Reading a Nanobody Interface with an SCP2 Domain Protein

The target is an SCP2 domain-containing protein from Parvularcula. Its binding site spans helices, strands and loops, mixing acidic side chains and arginines with hydrophobic patches.

Target sequence: MVDEDIIDAAHTFFISSFEGVIRIEVLDATFALWIDGRGTGMPLISRDPPADLQSHFCLWRVDYIDLMPILREGARRLEASFITGRLAISGDMGVMARLEIGDG

Starting binder, a 124-residue nanobody: EVQLVESGGGVVQPGGSLRLSCAASGFTFSDDNMYWYRQAAGIERELIAAINTDGDTVYVDSVKGRFTISRDNSENTMYLQMNSLRAEDTGLYYCARRGYSRIGGMPNIGDLSWGQGTLVTVSS

Computed backbone of the complex, before any changes:
Amino acid sequence: MVDEDIIDAAHTFFISSFEGVIRIEVLDATFALWIDGRGTGMPLISRDPPADLQSHFCLWRVDYIDLMPILREGARRLEASFITGRLAISGDMGVMARLEIGDG
Amino acid sequence: EVQLVESGGGVVQPGGSLRLSCAASGFTFSDDNMYWYRQAAGIERELIAAINTDGDTVYVDSVKGRFTISRDNSENTMYLQMNSLRAEDTGLYYCARRGYSRIGGMPNIGDLSWGQGTLVTVSS
Repeated sequence: MVDEDIIDAAHTFFISSFEGVIRIEVLDATFALWIDGRGTGMPLISRDPPADLQSHFCLWRVDYIDLMPILREGARRLEASFITGRLAISGDMGVMARLEIGDG
Repeated sequence: EVQLVESGGGVVQPGGSLRLSCAASGFTFSDDNMYWYRQAAGIERELIAAINTDGDTVYVDSVKGRFTISRDNSENTMYLQMNSLRAEDTGLYYCARRGYSRIGGMPNIGDLSWGQGTLVTVSS
């Protein structure tokens, strides 16, 4: 699967800080994606864990085929995926209440 | 009981085409993501194409532009149209399915279920 396309899509989806960290575990792949929203401005997006991660993070578990539409289409697709069980969210759930999402 | 039965494999020359089918039963086909994997001799199975319940598709780079995954929910069947076949496409082709459910209100993303495979041989 193409890693650069998913990072680009994530930059369009995660548009502002949210006082936390999200780890996206891509179930049918051998990598995870880290979204560091602890700073100000645009979140940092990386395949590597962020520096100074001292506590828990919000965990997303999802297949690649479902993640790409979430990142490209925004909030409605995120909600639909969570409701249908295609996206599993656990850990630091407070992040989800603070998330501002780019338009799809 | 989940059953996935592949068909449509065969021997074809380079540049040729084949259409694979995966007939599904034992689950609500329209609710689940469907996958094609292939396995060449001496190699682990590799994902080559996926289709979700909304019709979104993804492909690995090696088949992009040559293969097309599709599904017909009324026939409980998934397809793989393979064009411009190459020798390196030779292998066993498996369909697979990911089931989704909720257990006690919590999402449960299941393991893959597999078919038995259909053999594709591309030789000059």

Every structure and binding effect here is predicted by computation, and none is measured. Residues are numbered sequentially along each chain, without an antibody numbering scheme.

On the target, Asp63, Ile65 and Asp66 lie within a site that also takes in Leu27, Asp28, Arg77 and the stretch from Phe82 to Ala88. Each round mutates the incumbent, meaning the best binder so far, and is judged against it.

1. Q: Binder Asn108, in CDR3, has no steady contact with the target. Would Asn108 to Ile tighten or loosen the grip? A: Neither, the prediction suggests, and the starting design remains the incumbent. Ile108 also finds no partner, which may explain the tie. Elsewhere, binder Tyr37 gains a hydrogen bond to the backbone of target Asp28, while binder Arg102 loses one to that of Phe82.

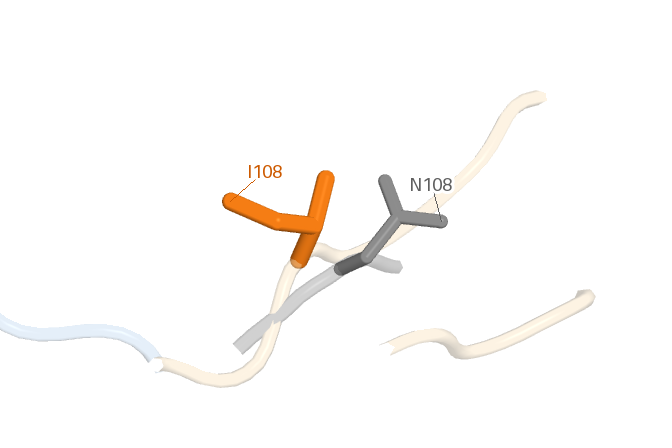
Asn108 to Ile, with the old side chain gray and the new one orange; target residues, blue in close-ups, are too distant to appear. Here and below, any dashes link polar atoms that lie close in one sampled model; the text follows the consensus of the predictions, so the two can differ.

2. Q: The backbone of binder Asp31, in CDR1, hydrogen-bonds to target Arg86, and Ile51, in CDR2, grazes target Ile65. Does Asp31 to Glu with Ile51 to Thr raise, lower or preserve binding? A: It preserves predicted binding, and neither mutation is kept. Glu31 has no lasting contact and Thr51 still grazes Ile65, so the backbone bond appears dispensable.

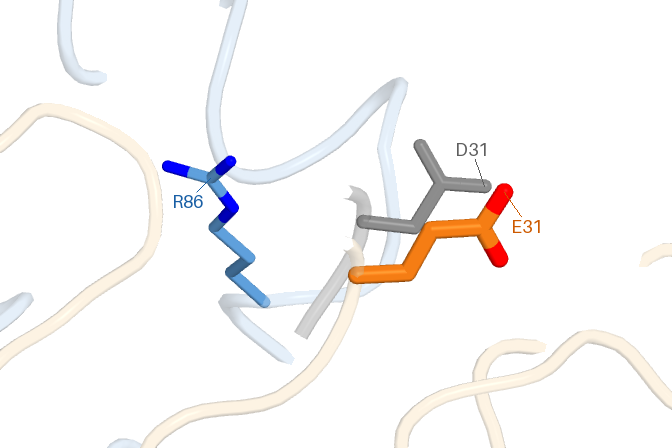
Asp31 to Glu, beside target Arg86.

3. Q: Binder Arg98, in CDR3, forms a salt bridge with target Asp63. True or false: Arg98 to Asn changes binding very little. A: False; predicted binding deteriorates sharply, and the incumbent stays. The variant cannot be placed reliably on the target. Asparagine is short and neutral, so it probably cannot replace the charge pairing with Asp63.

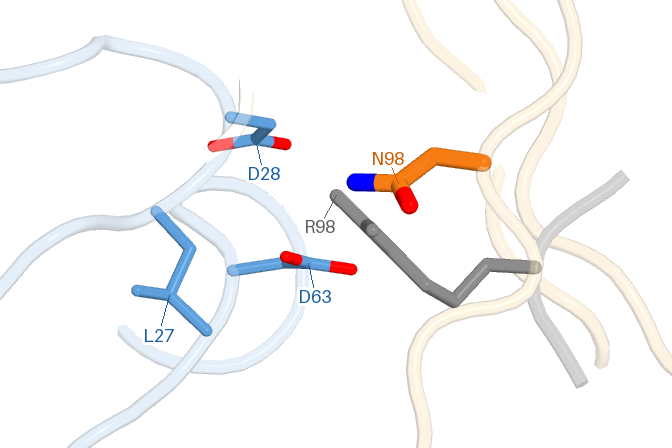
Arg98 to Asn, with target Leu27, Asp28 and Asp63.

4. Q: Binder Tyr59, in CDR2, brushes target Met1, while Arg98 pairs with target Asp63. True or false: Tyr59 to Arg with Arg98 to Ser would cost some binding. A: True, much of the computed binding is lost, and both are dropped. No dependable complex emerges. Losing the salt bridge could account for this, leaving the effect of Arg59 unknown.

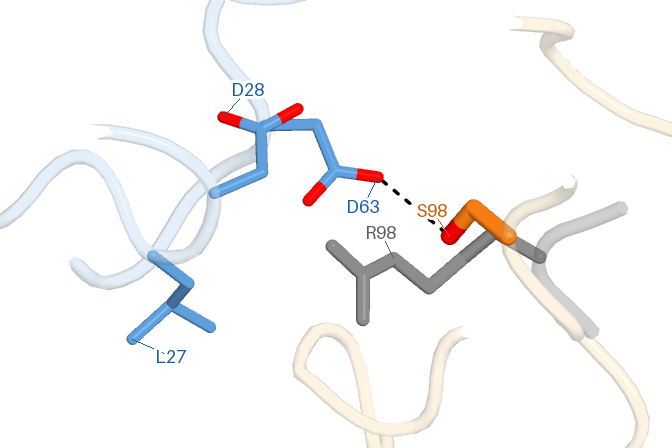
Arg98 to Ser, with target Leu27, Asp28 and Asp63.

5. Q: Binder Asn52, in CDR2, rests against target Ile65 and hydrogen-bonds to its backbone and to Asp66. How does Asn52 to Tyr fare when combined with Arg98 to Asn, at the bridge to target Asp63? A: It is predicted to fare far worse than the incumbent, which stays. Its placement is uncertain. Since Asn98 alone is damaging, this round says little about the tyrosine.

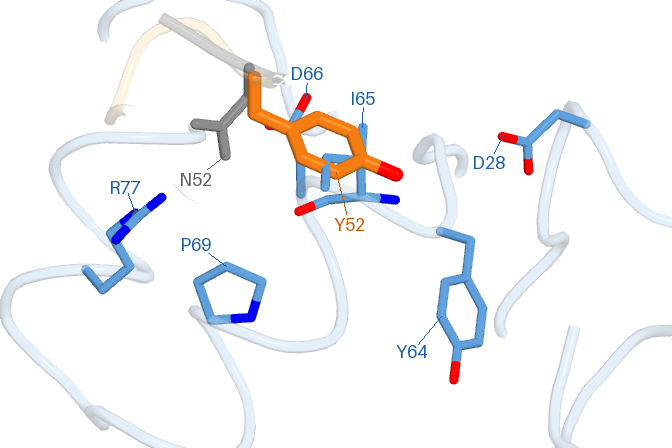
Asn52 to Tyr, overlaid on the incumbent's pose, near target Ile65, Asp66 and Arg77.

6. Q: Suppose Asn52 to Tyr comes alone, at the same contact with target Ile65 and Asp66. What happens to binding? A: Modelled binding decreases greatly, and the mutation is discarded. There is no trustworthy structure to inspect, but a bulky ring likely cannot fit where the small amide makes its hydrogen bonds.

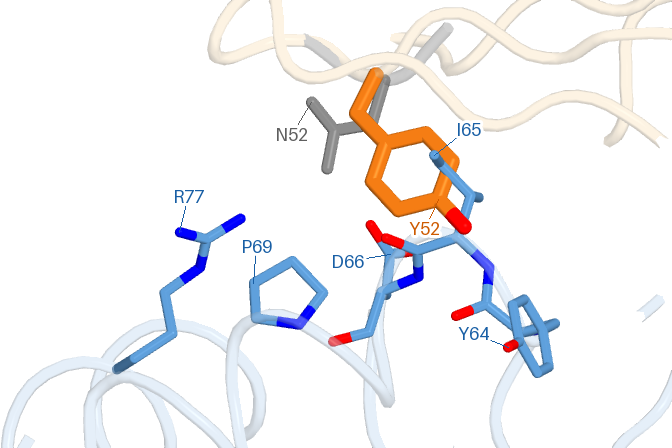
Asn52 to Tyr, overlaid on the incumbent's pose, with target Tyr64, Ile65, Asp66, Pro69 and Arg77.

7. Q: Binder Ala50, in CDR2, lightly touches target Ile65. Would Ala50 to Thr tighten or loosen the grip? A: Loosen it, by prediction, so alanine stays. The variant has no well-defined docking position. Space beside Ile65 may be too tight for a branched side chain, or too hydrophobic for a hydroxyl.

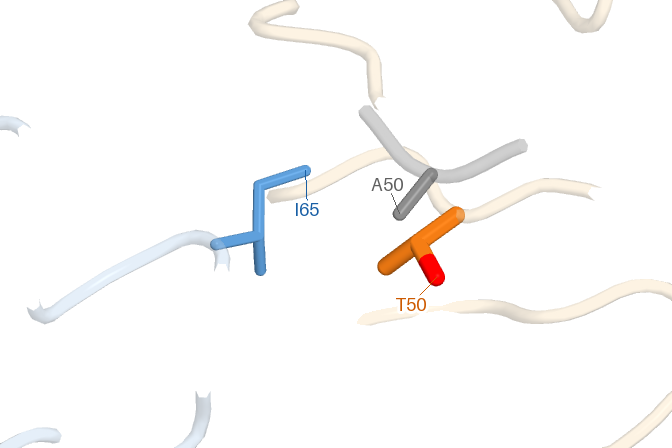
Ala50 to Thr, beside target Ile65.

8. Q: Binder Tyr35, in CDR1, hydrogen-bonds to target Asp63, and Asn52 engages target Ile65 and Asp66. Does Tyr35 to Glu with Asn52 to Ile raise, lower or preserve binding? A: It lowers predicted binding steeply, and the incumbent holds. The new contacts are unresolved. Glutamate may repel Asp63, and isoleucine's side chain cannot hydrogen-bond, but their shares of the loss cannot be separated.

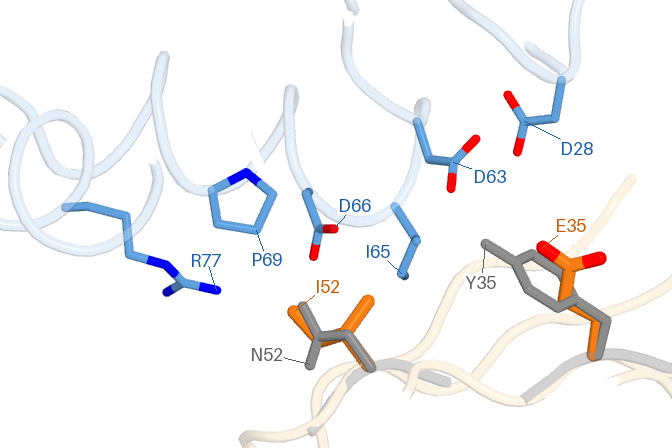
Tyr35 to Glu and Asn52 to Ile, overlaid on the incumbent's pose, near target Asp63, Ile65 and Asp66.

9. Q: Binder Asn52 still bonds to target Ile65 and Asp66. True or false: Asn52 to Met changes binding very little. A: False; computed binding deteriorates severely, and asparagine stays. No convincing bound arrangement is found. Flexible methionine fails as tyrosine does, suggesting that the position needs a compact, polar side chain.

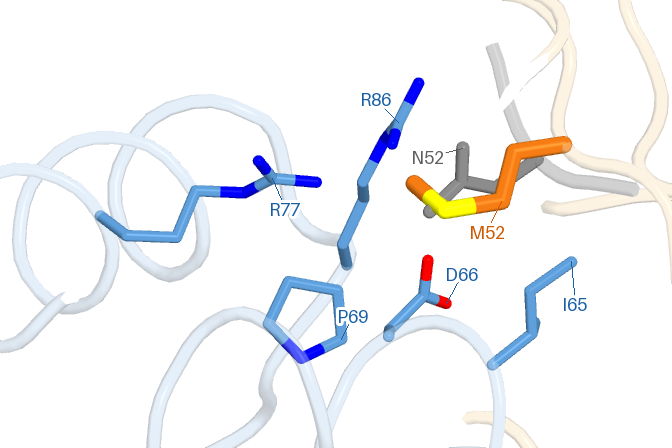
Asn52 to Met, with target Ile65, Asp66, Pro69, Arg77 and Arg86.

10. Q: Binder Thr53, in CDR2, just reaches target Arg86. True or false: Thr53 to Val would cost some binding. A: False; predicted binding is retained, though the incumbent is not displaced. Val53 touches Arg86 just as lightly, and binder Leu47 gains contact with target Asp28. Valine resembles threonine in shape, so the hydroxyl seems to matter little here.

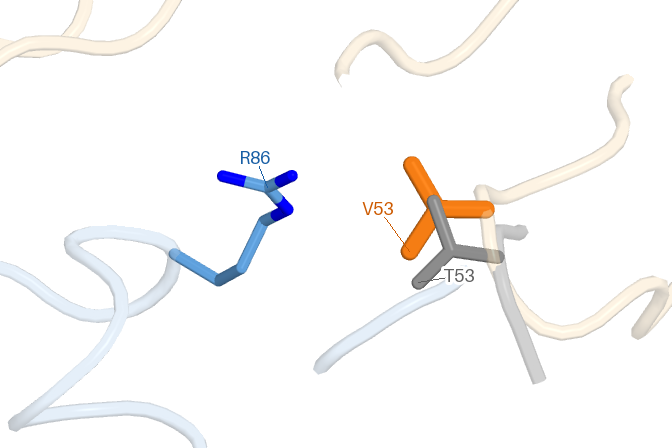
Thr53 to Val, beside target Arg86.

11. Q: Binder Tyr100, in CDR3, hydrogen-bonds to target Asp63 and leans on Arg86. How does Tyr100 to Arg fare together with Asn52 to Val, at the contact with target Ile65 and Asp66? A: It fares far worse in the prediction, and neither is kept. No reliable pose results. Valine lacks the amide, and Arg100 may repel target Arg86; either could be responsible.

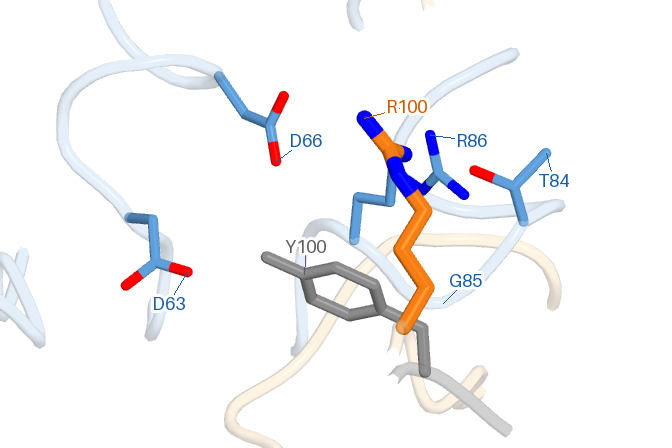
Tyr100 to Arg, overlaid on the incumbent's pose, near target Asp63, Gly85 and Arg86.

12. Q: Suppose the mutation is Arg98 to Lys, at the binder's salt bridge with target Asp63. What happens to binding? A: Expected binding decreases, so arginine stays. Again the complex is uncertain. The loss is smaller than with asparagine, suggesting that charge helps but that arginine's reach and forked hydrogen-bonding tip also count.

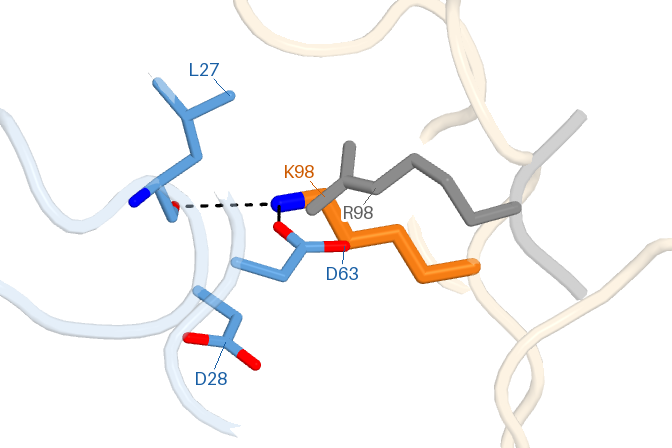
Arg98 to Lys, with target Leu27, Asp28 and Asp63.

13. Q: Binder Asp32, in CDR1, skims target Arg86, and Asn108 has no stable partner. Would Asp32 to Tyr with Asn108 to Ile tighten or loosen the grip? A: Tighten it, as modelled, and this variant becomes the incumbent. Neither new residue steadily contacts the target. Binder Tyr35 now packs against target Asp63 and Ile65, and binder Tyr37 bonds to the Asp28 backbone, while binder Tyr100 loses its bond to Asp63. Ile108 alone is neutral in round 1, so Tyr32, by itself or with Ile108, may help by reshaping the loops.

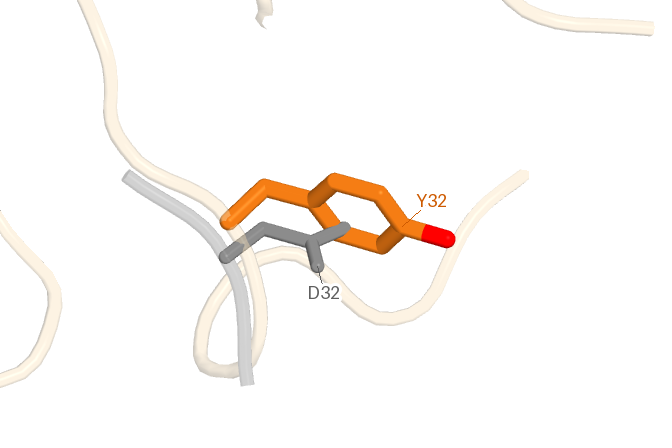
Asp32 to Tyr, with no target residue near enough to draw.

14. Q: Binder Thr57, in CDR2, makes glancing contact with target Ile65. Does Thr57 to Ile raise, lower or preserve binding? A: It raises predicted binding, and Ile57 joins Tyr32 and Ile108 in the incumbent. The touch on Ile65 remains marginal, so the contacts do not explain the gain.

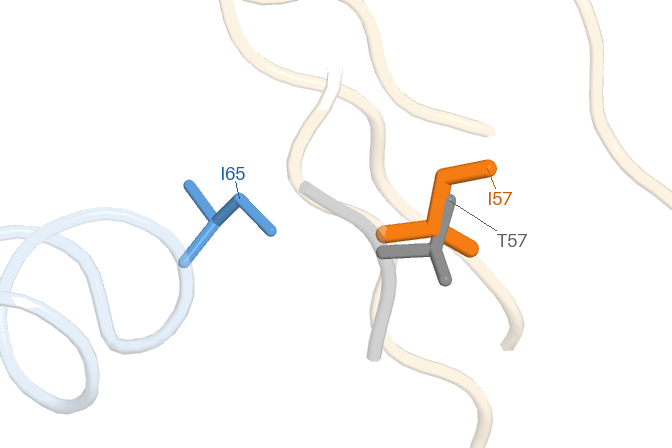
Thr57 to Ile, beside target Ile65.

15. Q: Target Arg86 bonds to the backbone of binder Asp31 and is brushed by binder Thr53. True or false: Asp31 to Tyr with Thr53 to Lys changes binding very little. A: False; modelled binding deteriorates, and both are dropped. Tyr31 keeps the backbone bond, and Lys53 presses against Arg86. Removing a negative charge and adding a positive one beside an arginine is plausibly unfavorable, though neither mutation is tested alone.

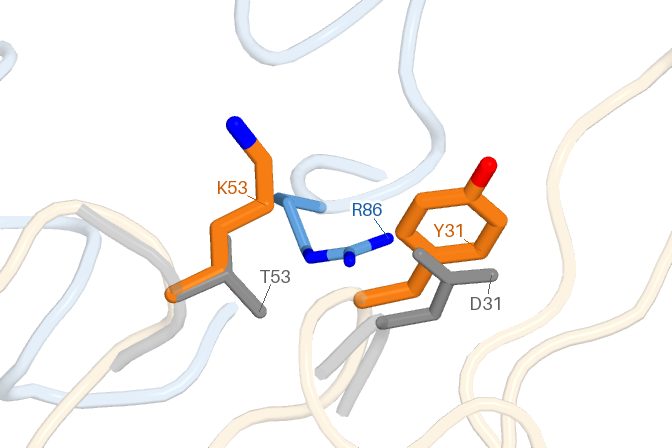
Asp31 to Tyr and Thr53 to Lys, around target Arg86.

16. Q: Binder Arg102, in CDR3, hydrogen-bonds to the backbone of target Ile83. True or false: Arg102 to Lys would cost some binding. A: False; it gains predicted binding and enters the incumbent. Lys102 holds no steady contact, but binder Tyr100, Met106 and Pro107 settle against target Gly85, Phe82 and Thr84, respectively. Binder Ile109 gives up contacts with target Arg61, Leu87 and Ala88. Releasing the arginine's bond may let CDR3 sit more favorably.

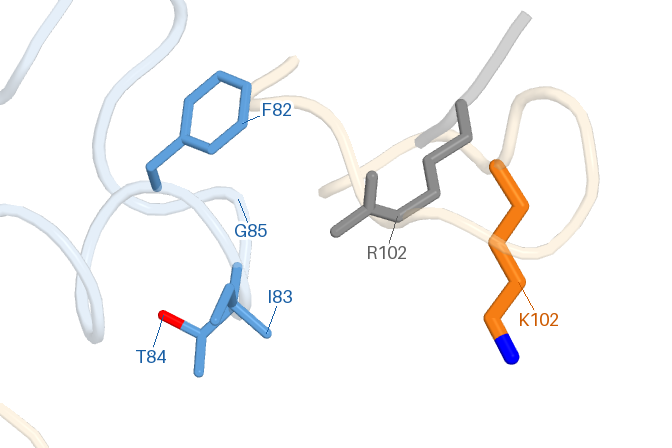
Arg102 to Lys, with target Phe82, Ile83, Thr84 and Gly85.

The best design overall carries Asp32 to Tyr, Thr57 to Ile, Arg102 to Lys and Asn108 to Ile. It is predicted to bind far better than the start, with a confidently modelled interface.

Final sequence: EVQLVESGGGVVQPGGSLRLSCAASGFTFSDYNMYWYRQAAGIERELIAAINTDGDIVYVDSVKGRFTISRDNSENTMYLQMNSLRAEDTGLYYCARRGYSKIGGMPIIGDLSWGQGTLVTVSS

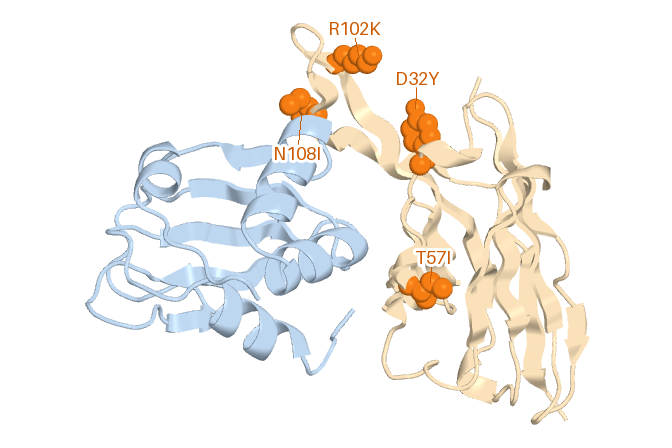
The final complex, with the target pale blue, the binder pale orange and the side chains that differ from the start as orange spheres.

The predictions favor a binder that meets the target's acidic residues with closely fitted polar partners. The clearest preferences are arginine at binder position 98, pairing with Asp63, and asparagine at 52, bonding to Asp66 beside Ile65. Binder Tyr35 and Asn33 add hydrogen bonds to those acids, and binder Asp54 and Asp56 form salt bridges with target Arg77, although none of these four is tested alone.

Around this core, the favored design packs Ala50 and Val58 against target Ile65, and lays Tyr100, Met106 and Pro107 along target Phe82, Thr84 and Gly85. The predictions also favor Ile57, Lys102 and the pairing of Tyr32 with Ile108, all of which make little or no direct contact and probably act indirectly.

They disfavor bulky or hydrophobic replacements at binder position 52, shorter side chains at 98 (even lysine), threonine in place of the small Ala50 and, more tentatively, a more positive surface facing target Arg86.